Substitutions at a nanobody interface

The target is a Replication protein A OB domain-containing protein from Brassica.

Target sequence: MKTSEQIPNLSRFNLSPFPDILSQSNVDDVFIDILGEIVGMGEITERKYAGHSTKLLDIQLRDLSETIIECTLWENHAEDVHSYMKNNKTGPVILIGSLMRTKKFNGKISVQNSRFSTKLFLNEEDIDEISEFKKG

Starting nanobody, numbered sequentially like the target: EVQLVESGGGLVQPGGSLRLSCTASGMTGSISGMGWYRQAPGNQRELAATINSNGTTYYADSVKGRFTISRDKNTVYLQMNSLKPEDTAVYYCHLSLQIGKGYDFDYWGQGTQVTVSS

Structure prediction before any mutation:
């Protein structure tokens, strides 16, 4: 992935620690950046509405605080992550999701991608935050 | 059938203003968010601004301070001030519709052209 923001190379992410995400009472449908290890992955499923089919994939992410959050990926993001995990059998898979959305449903907080705003980075070696995560 | 009807595009000189509007109809679920994306010739479609069901807004860095998104029920507005030639694009209305159990479906307008040139 190429640098998309054209800013100084200090940090291009404003990462939210998972405990902070889970403790906020009014964090429904807001944009955040996240960093975690994929520690669980379900199967791709489909939902249909008004003649349209939408694919989704549920995963579990764990950050350095050992906190786990649920994450739902839609469409191309679901397919990309599913394919990456099937083809990458060695070592941990570290994910950065920029411009993810928080969701609150039945009292539970999770994160999901937005359709065109979210960018996912999987084990990108050029990203310092991923390299530092692997050291911890 | 979900429909999005856009209006407000046009030709304007640099420094000028335009107000886009988009009305959604035909929904059977709850609107989780509405927004505006834009696509300049030769570029990918990119987010300009969004507003969710709580009234929380997000703006791309390229438009912050110049564009203001607002929503009144099923209509979303984009007030575009201090327009620059770089804002020239087709602007697409976007609707995110929650139809149950936290699943969102995306709908798109046909687009309205905004041209900023002297």
């Amino acid at each position: 992935m190429k640098t998309s923001e054209q800013i100084p190379n200090l940090s291009r992410f404003n990462l939210s620690p998972f405990p902070d995400i889970l403790s906020q009472s009014n964090v429904d449908d807001v944009f955040i950046d996240i960093l975690g290890e994929i520690v669980g992955m379900g199967e791709i499923t489909e939902r249909k509405y008004a003649g349209h089919s939408t694919k989704l994939l549920d995963i579990q992410l764990r950050d350095l605080s050992e906190t786990i959050i649920e994450c739902t990926l839609w469409e191309n993001h679901a397919e990309d992550v599913h394919s990456y995990m099937k083809n990458n059998k060695t070592g941990p898979v570290i994910l950065i999701g920029s411009l993810m959305r928080t969701k609150k449903f039945n009292g539970k907080i999770s994160v999901q991608n937005s359709r065109f705003s979210t960018k996912l980075f999987l084990n990108e070696e050029d990203i310092d935050e991923i390299s530092e995560f692997k050291k911890g | 059938e979900v429909q999005l009807v856009e209006s407000g595009g046009g030709l304007v000189q640099p420094g000028g203003s335009l107000r886009l509007s988009c009305t959604a109809s035909g929904m059977t679920g709850s609107i989780s968010g509405m927004g505006w994306y834009r696509q300049a010739p030769g570029n990918q479609r990119e987010l300009a601004a969004t507003i969710n069901s709580n009234g929380t807004t997000y703006y791309a860095d390229s438009v912050k301070g110049r564009f203001t998104i607002s929503r009144d029920k099923n209509t979303v507005y984009l007030q575009m001030n201090s327009l620059k030639p770089e804002d020239t694009a087709v602007y697409y209305c976007h609707l995110s519709l929650q139809i149950g159990k936290g699943y969102d479906f995306d709908y798109w307008g046909q687009g309205t052209q905004v041209t900023v040139s002297s």

All structures and binding outcomes here are computed predictions, not experimental measurements.

The first trial is N52→E + S96→N, in the binder's CDR2 and CDR3. The starting design cannot be placed reliably on the target, so neither residue has known partners. The pair is expected to hurt binding and is dropped. The variant's placement is also uncertain, leaving no contacts to explain why.

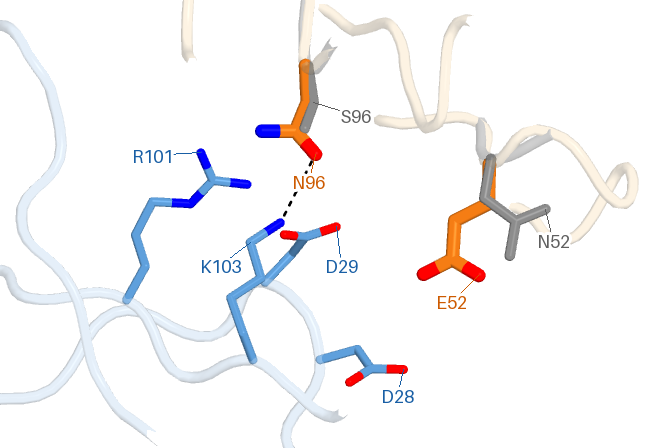
N52→E + S96→N near target D28, D29, R101 and K103, with the old binder laid onto the new pose, old side chains gray, new ones orange and target residues blue. Only one of the repeated predictions is pictured each time, with dashes for its possible hydrogen bonds; only those that persist from model to model count as bonds in the text.

Next comes T28→L + F105→L, in CDR1 and CDR3, again without known contacts. Predicted binding is about the same, and placement stays uncertain. The starting sequence remains the working design.

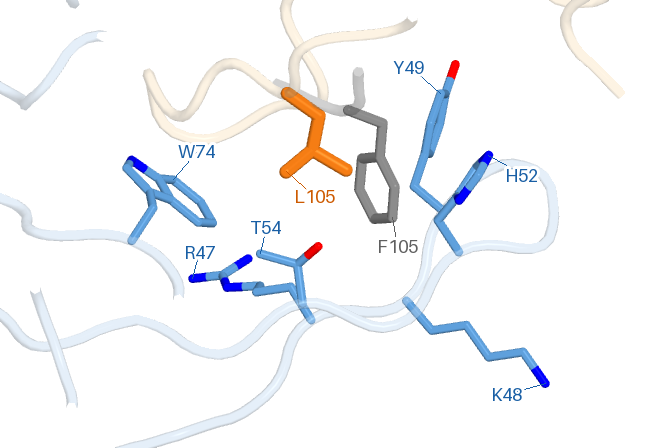
Binder F105→L with target R47, Y49, H52 and W74.

G33→L + F105→L repeats that CDR3 substitution while giving a CDR1 glycine a side chain. This is expected to help greatly, and it becomes the working design. A credible pose appears, with L33 against target D29, F31 and R101, and L105 grazing target A50 and H52. Since F105→L did little in its previous pairing, L33 probably matters more, supplying a nonpolar surface to meet the ring of F31.

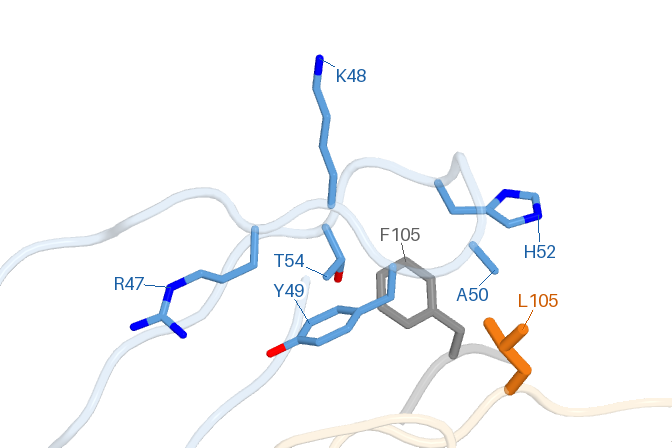
Binder F105→L with target Y49, A50 and H52.

In S32→V + N54→D, the CDR1 serine starts out hydrogen-bonded to target R101, and the CDR2 asparagine brushes target N26. The substitutions are expected to hurt badly and are discarded. The pose becomes unreliable. Valine cannot make the serine's bond, and aspartate brings negative charge near target D28 and D29, so either could be responsible.

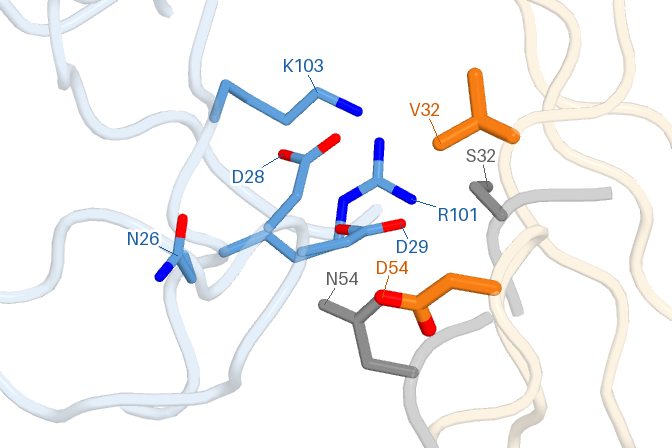
S32→V + N54→D with target N26, D28, D29 and R101.

T50→S + Y103→T shrinks a CDR2 residue lying against target F31 and a CDR3 residue lying against target Y49 and W74. Little change is expected, and the working design stands. S50 only skims F31, while T103 hydrogen-bonds to target R47. Binder Y37 gains a bond to the target's R115 backbone, and binder D106 leaves target F116. New polar contacts may offset the lost packing.

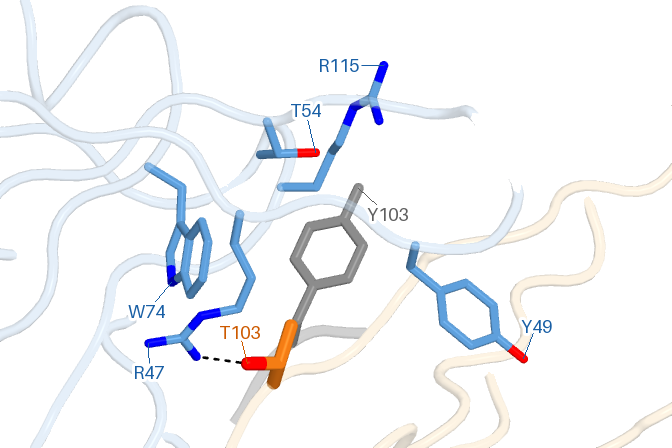
Y103→T with target R47, Y49 and W74.

The trial I99→V + K101→P alters CDR3, where the isoleucine rests on target Y49 and the lysine on target F105. Together they are expected to help, and both are carried forward. V99 shifts to target A50, while P101 touches both Y49 and F105. Proline's ring suits aromatic neighbors and may also stiffen the loop, although its share of the gain is not isolated.

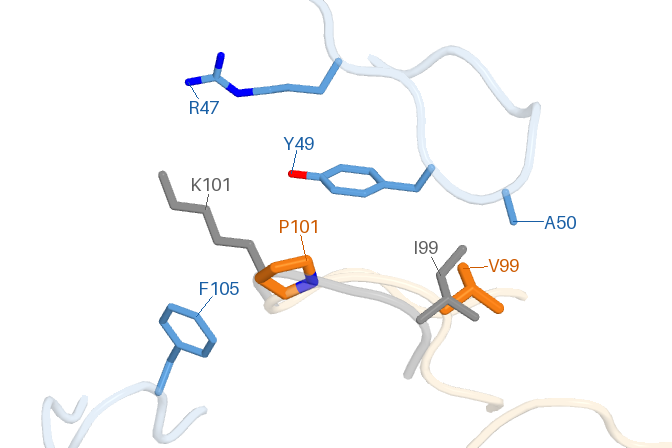
I99→V + K101→P with target Y49, A50 and F105.

S32→N + Y103→N replaces a serine now in faint contact with target D29, R101 and K103, and a tyrosine nestled against target Y49, T54 and W74. Expected to hurt severely, the pair is rejected. No dependable pose remains. Lost aromatic packing is plausible, but threonine was tolerated at 103 earlier, so the larger residue at 32 may also matter.

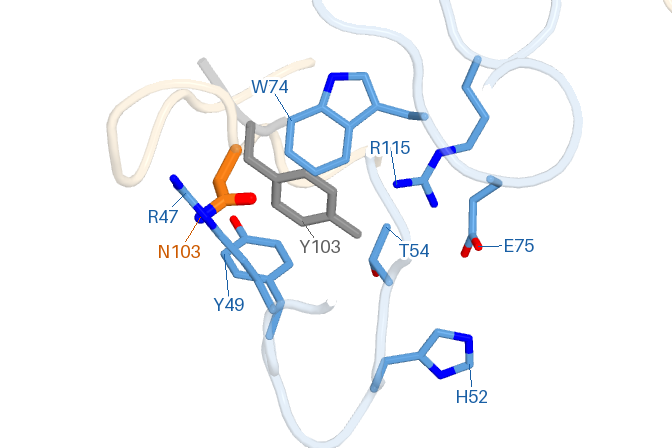
Y103→N with target Y49, T54 and W74.

L33→G + Y103→D + D106→E changes the leucine on target D29, F31 and R101, the same tyrosine, and a CDR3 aspartate against target F116. The set is expected to hurt a great deal and is not kept. The model can no longer place the binder with confidence, perhaps because separate nonpolar patches are stripped at once. The effect of lengthening D106 cannot be separated out.

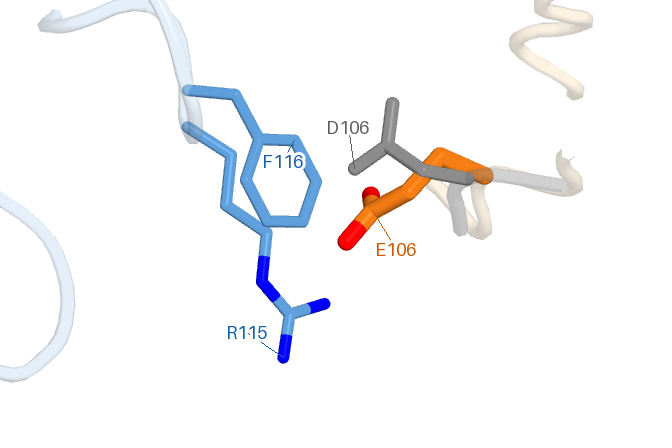
D106→E with target R115 and F116, the variant laid onto the earlier design's pose.

With T50→F + P101→F, phenylalanines replace the threonine touching target F31 and the proline touching target Y49 and F105. This trial is expected to hurt considerably and is set aside. Binder F50 still meets F31, and binder F101 keeps target F105 but loses Y49. Binder V99 and Y103 gain contacts, yet binder L47 and Y58 come off F31, and L33 off target R101. The added bulk probably crowds out existing packing.

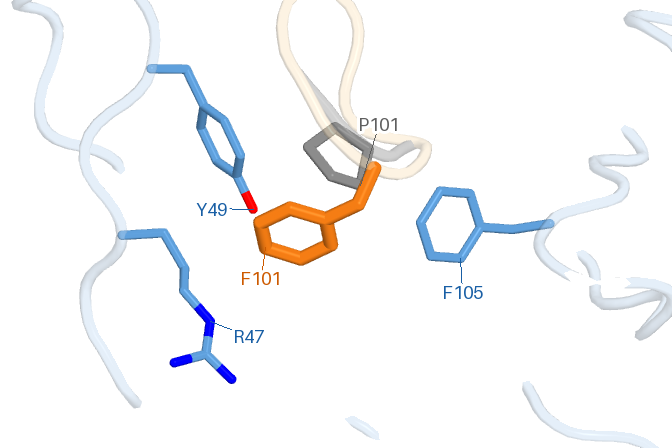
P101→F with target R47, Y49 and F105.

L33→I + Q98→E swaps the leucine on target D29, F31 and R101 for its isomer, and charges a CDR3 glutamine that has no lasting target contact. The pair is expected to hurt, so the working design is unchanged. I33 keeps the same partners, and E98 just reaches target K103. These contacts do not explain the decline.

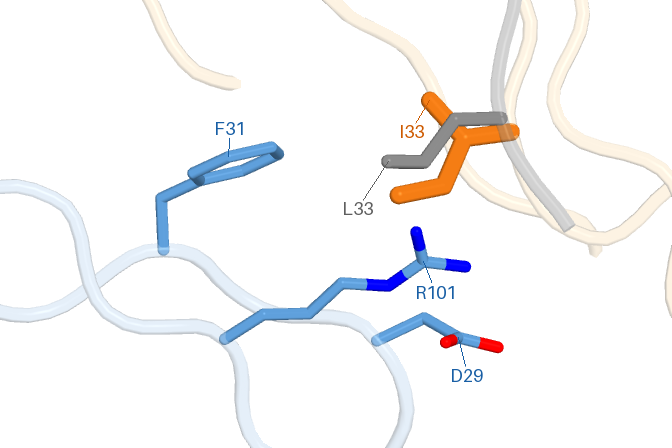
L33→I with target D29, F31 and R101.

T50→D + Y103→V revisits the threonine beside target F31 and the tyrosine on target Y49, T54 and W74. It is expected to hurt sharply and goes no further. The pose is again uncertain. Compared with the tolerated serine and threonine, aspartate puts a charge against a nonpolar ring and valine lacks a hydroxyl, and either may be costly.

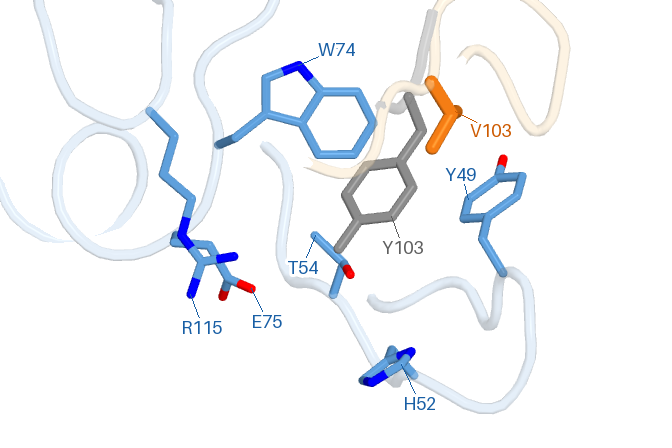
Y103→V with target Y49, T54 and W74.

G100→A + G102→F adds side chains in CDR3, where G100 brushes target Y49 and the G102 backbone hydrogen-bonds to target Q112. These substitutions are expected to help and enter the working design. A100 settles against Y49. F102 keeps the backbone bond and lies along target K103, K104, F105 and K108. The extra buried surface is a likely reason, since lysine's long hydrocarbon stem can pack against a ring.

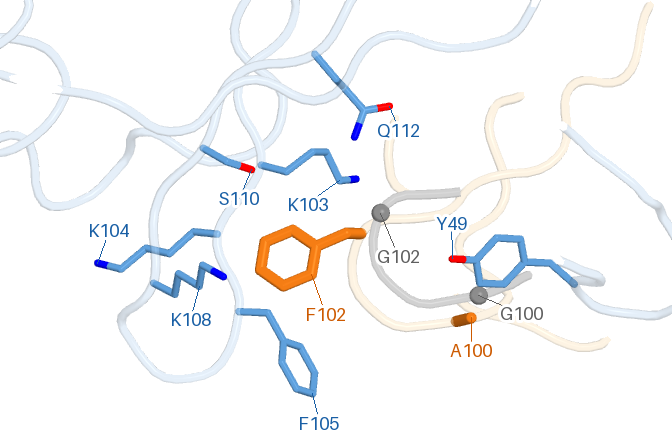
G100→A + G102→F with target Y49, K103, K104, F105, K108 and Q112.

S96→D + Y103→D replaces a serine hydrogen-bonded to target R101 and the tyrosine on target Y49, T54 and W74. The trial is expected to hurt heavily, and neither substitution is retained. No trustworthy pose emerges. Aspartate could in principle pair with R101, but burying a charge among the aromatic rings near position 103 may outweigh any benefit.

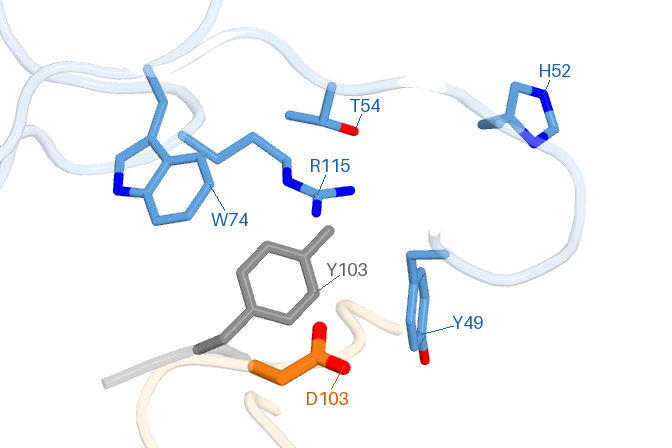
Y103→D with target Y49, T54 and W74.

L33→G + A100→G removes the side chains touching the target's D29, F31 and R101 patch and its Y49, respectively. This is expected to hurt markedly and is abandoned. Placement becomes unreliable. Earlier designs held a pose with glycine at 100, whereas none with glycine at 33 does, which points to the leucine as an anchor.

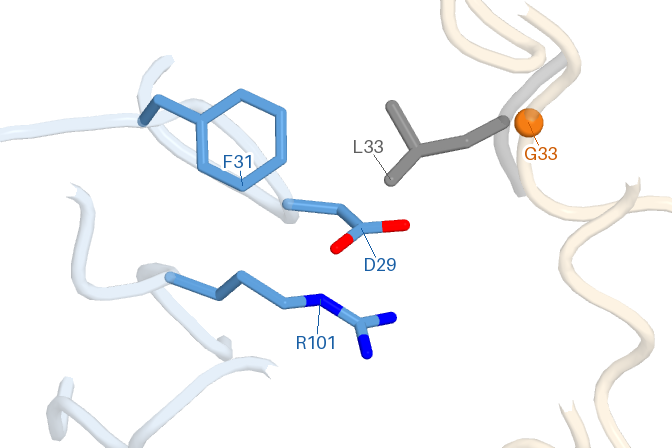
L33→G with target D29, F31 and R101.

In N54→R + A100→T + F102→G, the asparagine skims target N26, the alanine rests on target Y49, and the phenylalanine covers target K103, K104, F105 and K108. The combination is expected to help and becomes the working design. R54 lies against target N26 and D28 and hydrogen-bonds to their backbones. T100 keeps Y49 and bonds to target R47, as does the backbone of binder P101. G102 gives up the ring's packing and the bond to target Q112, and binder S32 loses its bond to target R101. The new hydrogen bonds, with arginine's charge beside an acidic stretch, may more than repay those losses.

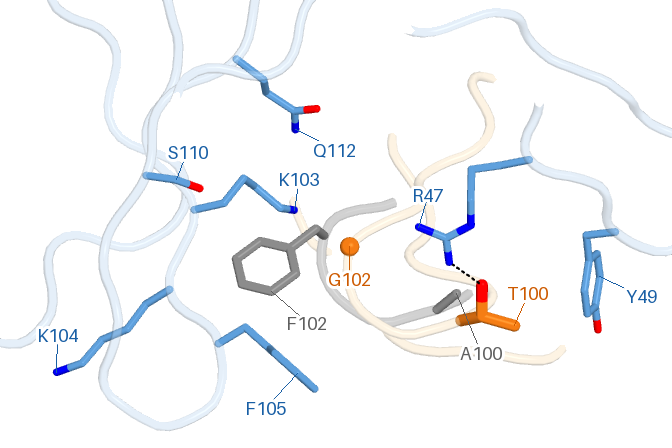
A100→T + F102→G with target R47, Y49, K103, F105 and Q112.

S96→Q + Y103→W enlarges the serine bonded to target R101 and the tyrosine, which now contacts target R47, K48, Y49, T54 and W74 and hydrogen-bonds to T54 and the R47 backbone. The pair is expected to hurt substantially and is left behind. Q96 keeps its bond, and W103 keeps the packing but not the hydrogen bonds. Binder L33 loses target D29 and R101, and binder N52 also comes off D29, suggesting that the larger side chains unseat the binder.

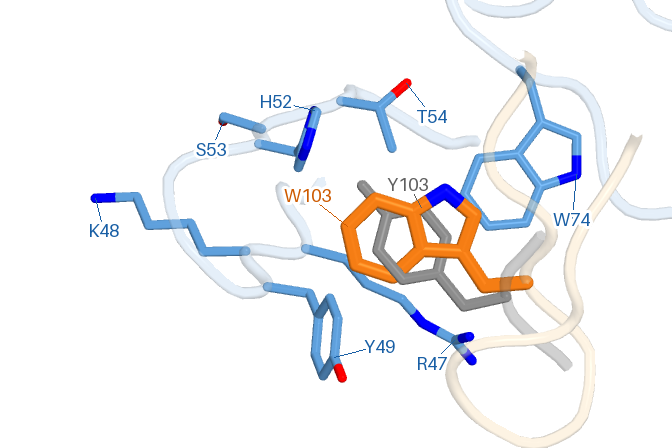
Y103→W with target R47, K48, Y49, T54 and W74.

L105→A + Y107→W changes a CDR3 leucine resting on target H52 and a tyrosine that grazes it. The result is expected to hurt and is not adopted. Neither new residue holds a steady contact. Binder T100 and Y103 also lose their hydrogen bonds to target R47, so the contact with H52 may help position the loop.

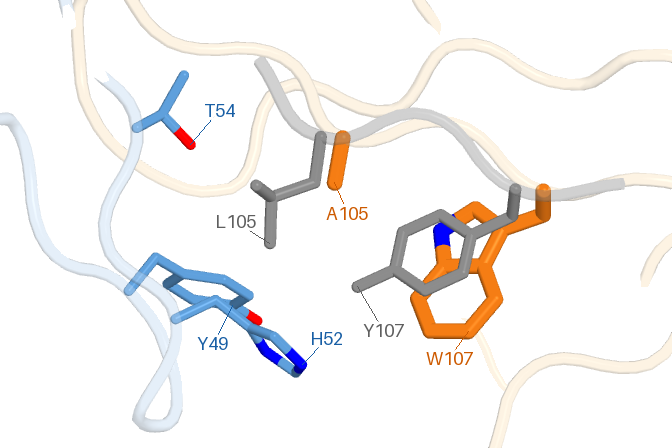
L105→A + Y107→W with target Y49, H52 and T54.

R54→H + D104→V replaces the arginine bonded to the target's N26 and D28 backbones, and a CDR3 aspartate that forms salt bridges with target R101 and K103, despite lying near the like charge of target D29. This is expected to hurt strongly, and the working design stays. H54 and V104 make only glancing contacts. Binder S32 and Q98 gain hydrogen bonds, but these apparently cannot replace the lost salt bridges and backbone bonds.

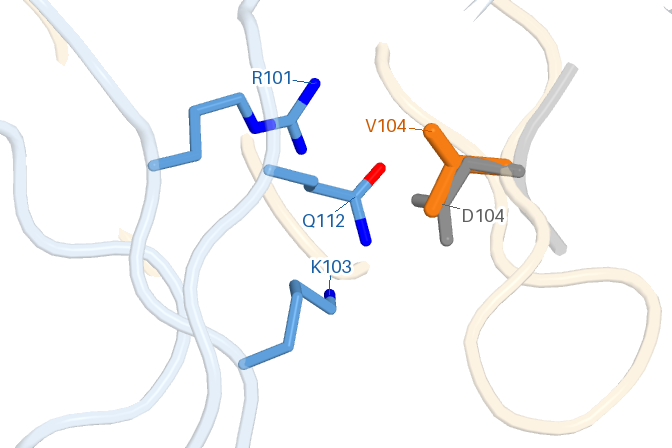
D104→V with target R101, K103 and Q112.

The best design overall carries G33→L + N54→R + I99→V + G100→T + K101→P + F105→L. It has a confidently modelled interface and is predicted to bind far better than the start.

Final sequence: EVQLVESGGGLVQPGGSLRLSCTASGMTGSISLMGWYRQAPGNQRELAATINSRGTTYYADSVKGRFTISRDKNTVYLQMNSLKPEDTAVYYCHLSLQVTPGYDLDYWGQGTQVTVSS

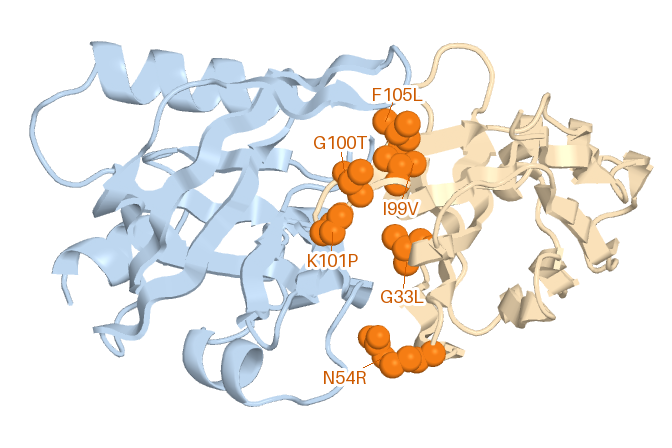
The whole final complex, with the target pale blue, the binder pale orange and side chains that differ from the start as orange spheres.

Against this target, the predictions favor snug nonpolar packing bordered by well-placed polar groups. Target F31 is best met by leucine at binder position 33, supported by framework L47 and CDR2 Y58, with a small, uncharged residue at 50. Around target R47, Y49 and W74, the favored CDR3 has compact V99, T100 and P101, and a tyrosine at 103 that both packs and hydrogen-bonds, with L105 against target H52. Binder N52 and R54 supply hydrogen bonds to the target backbone at N26, D28 and D29. The target's basic residues suit binder S96 at R101, D104 at R101 and K103, and D106 at R115, while framework Y37 and W108 cover target F116.

The predictions argue against glycine at binder position 33, aspartate at 50 or 103, extra bulk at 32, 50, 96, 101 or 103, and removing the side-chain contacts of R54, D104 or L105. Because every trial combines substitutions, each of these preferences is an inference.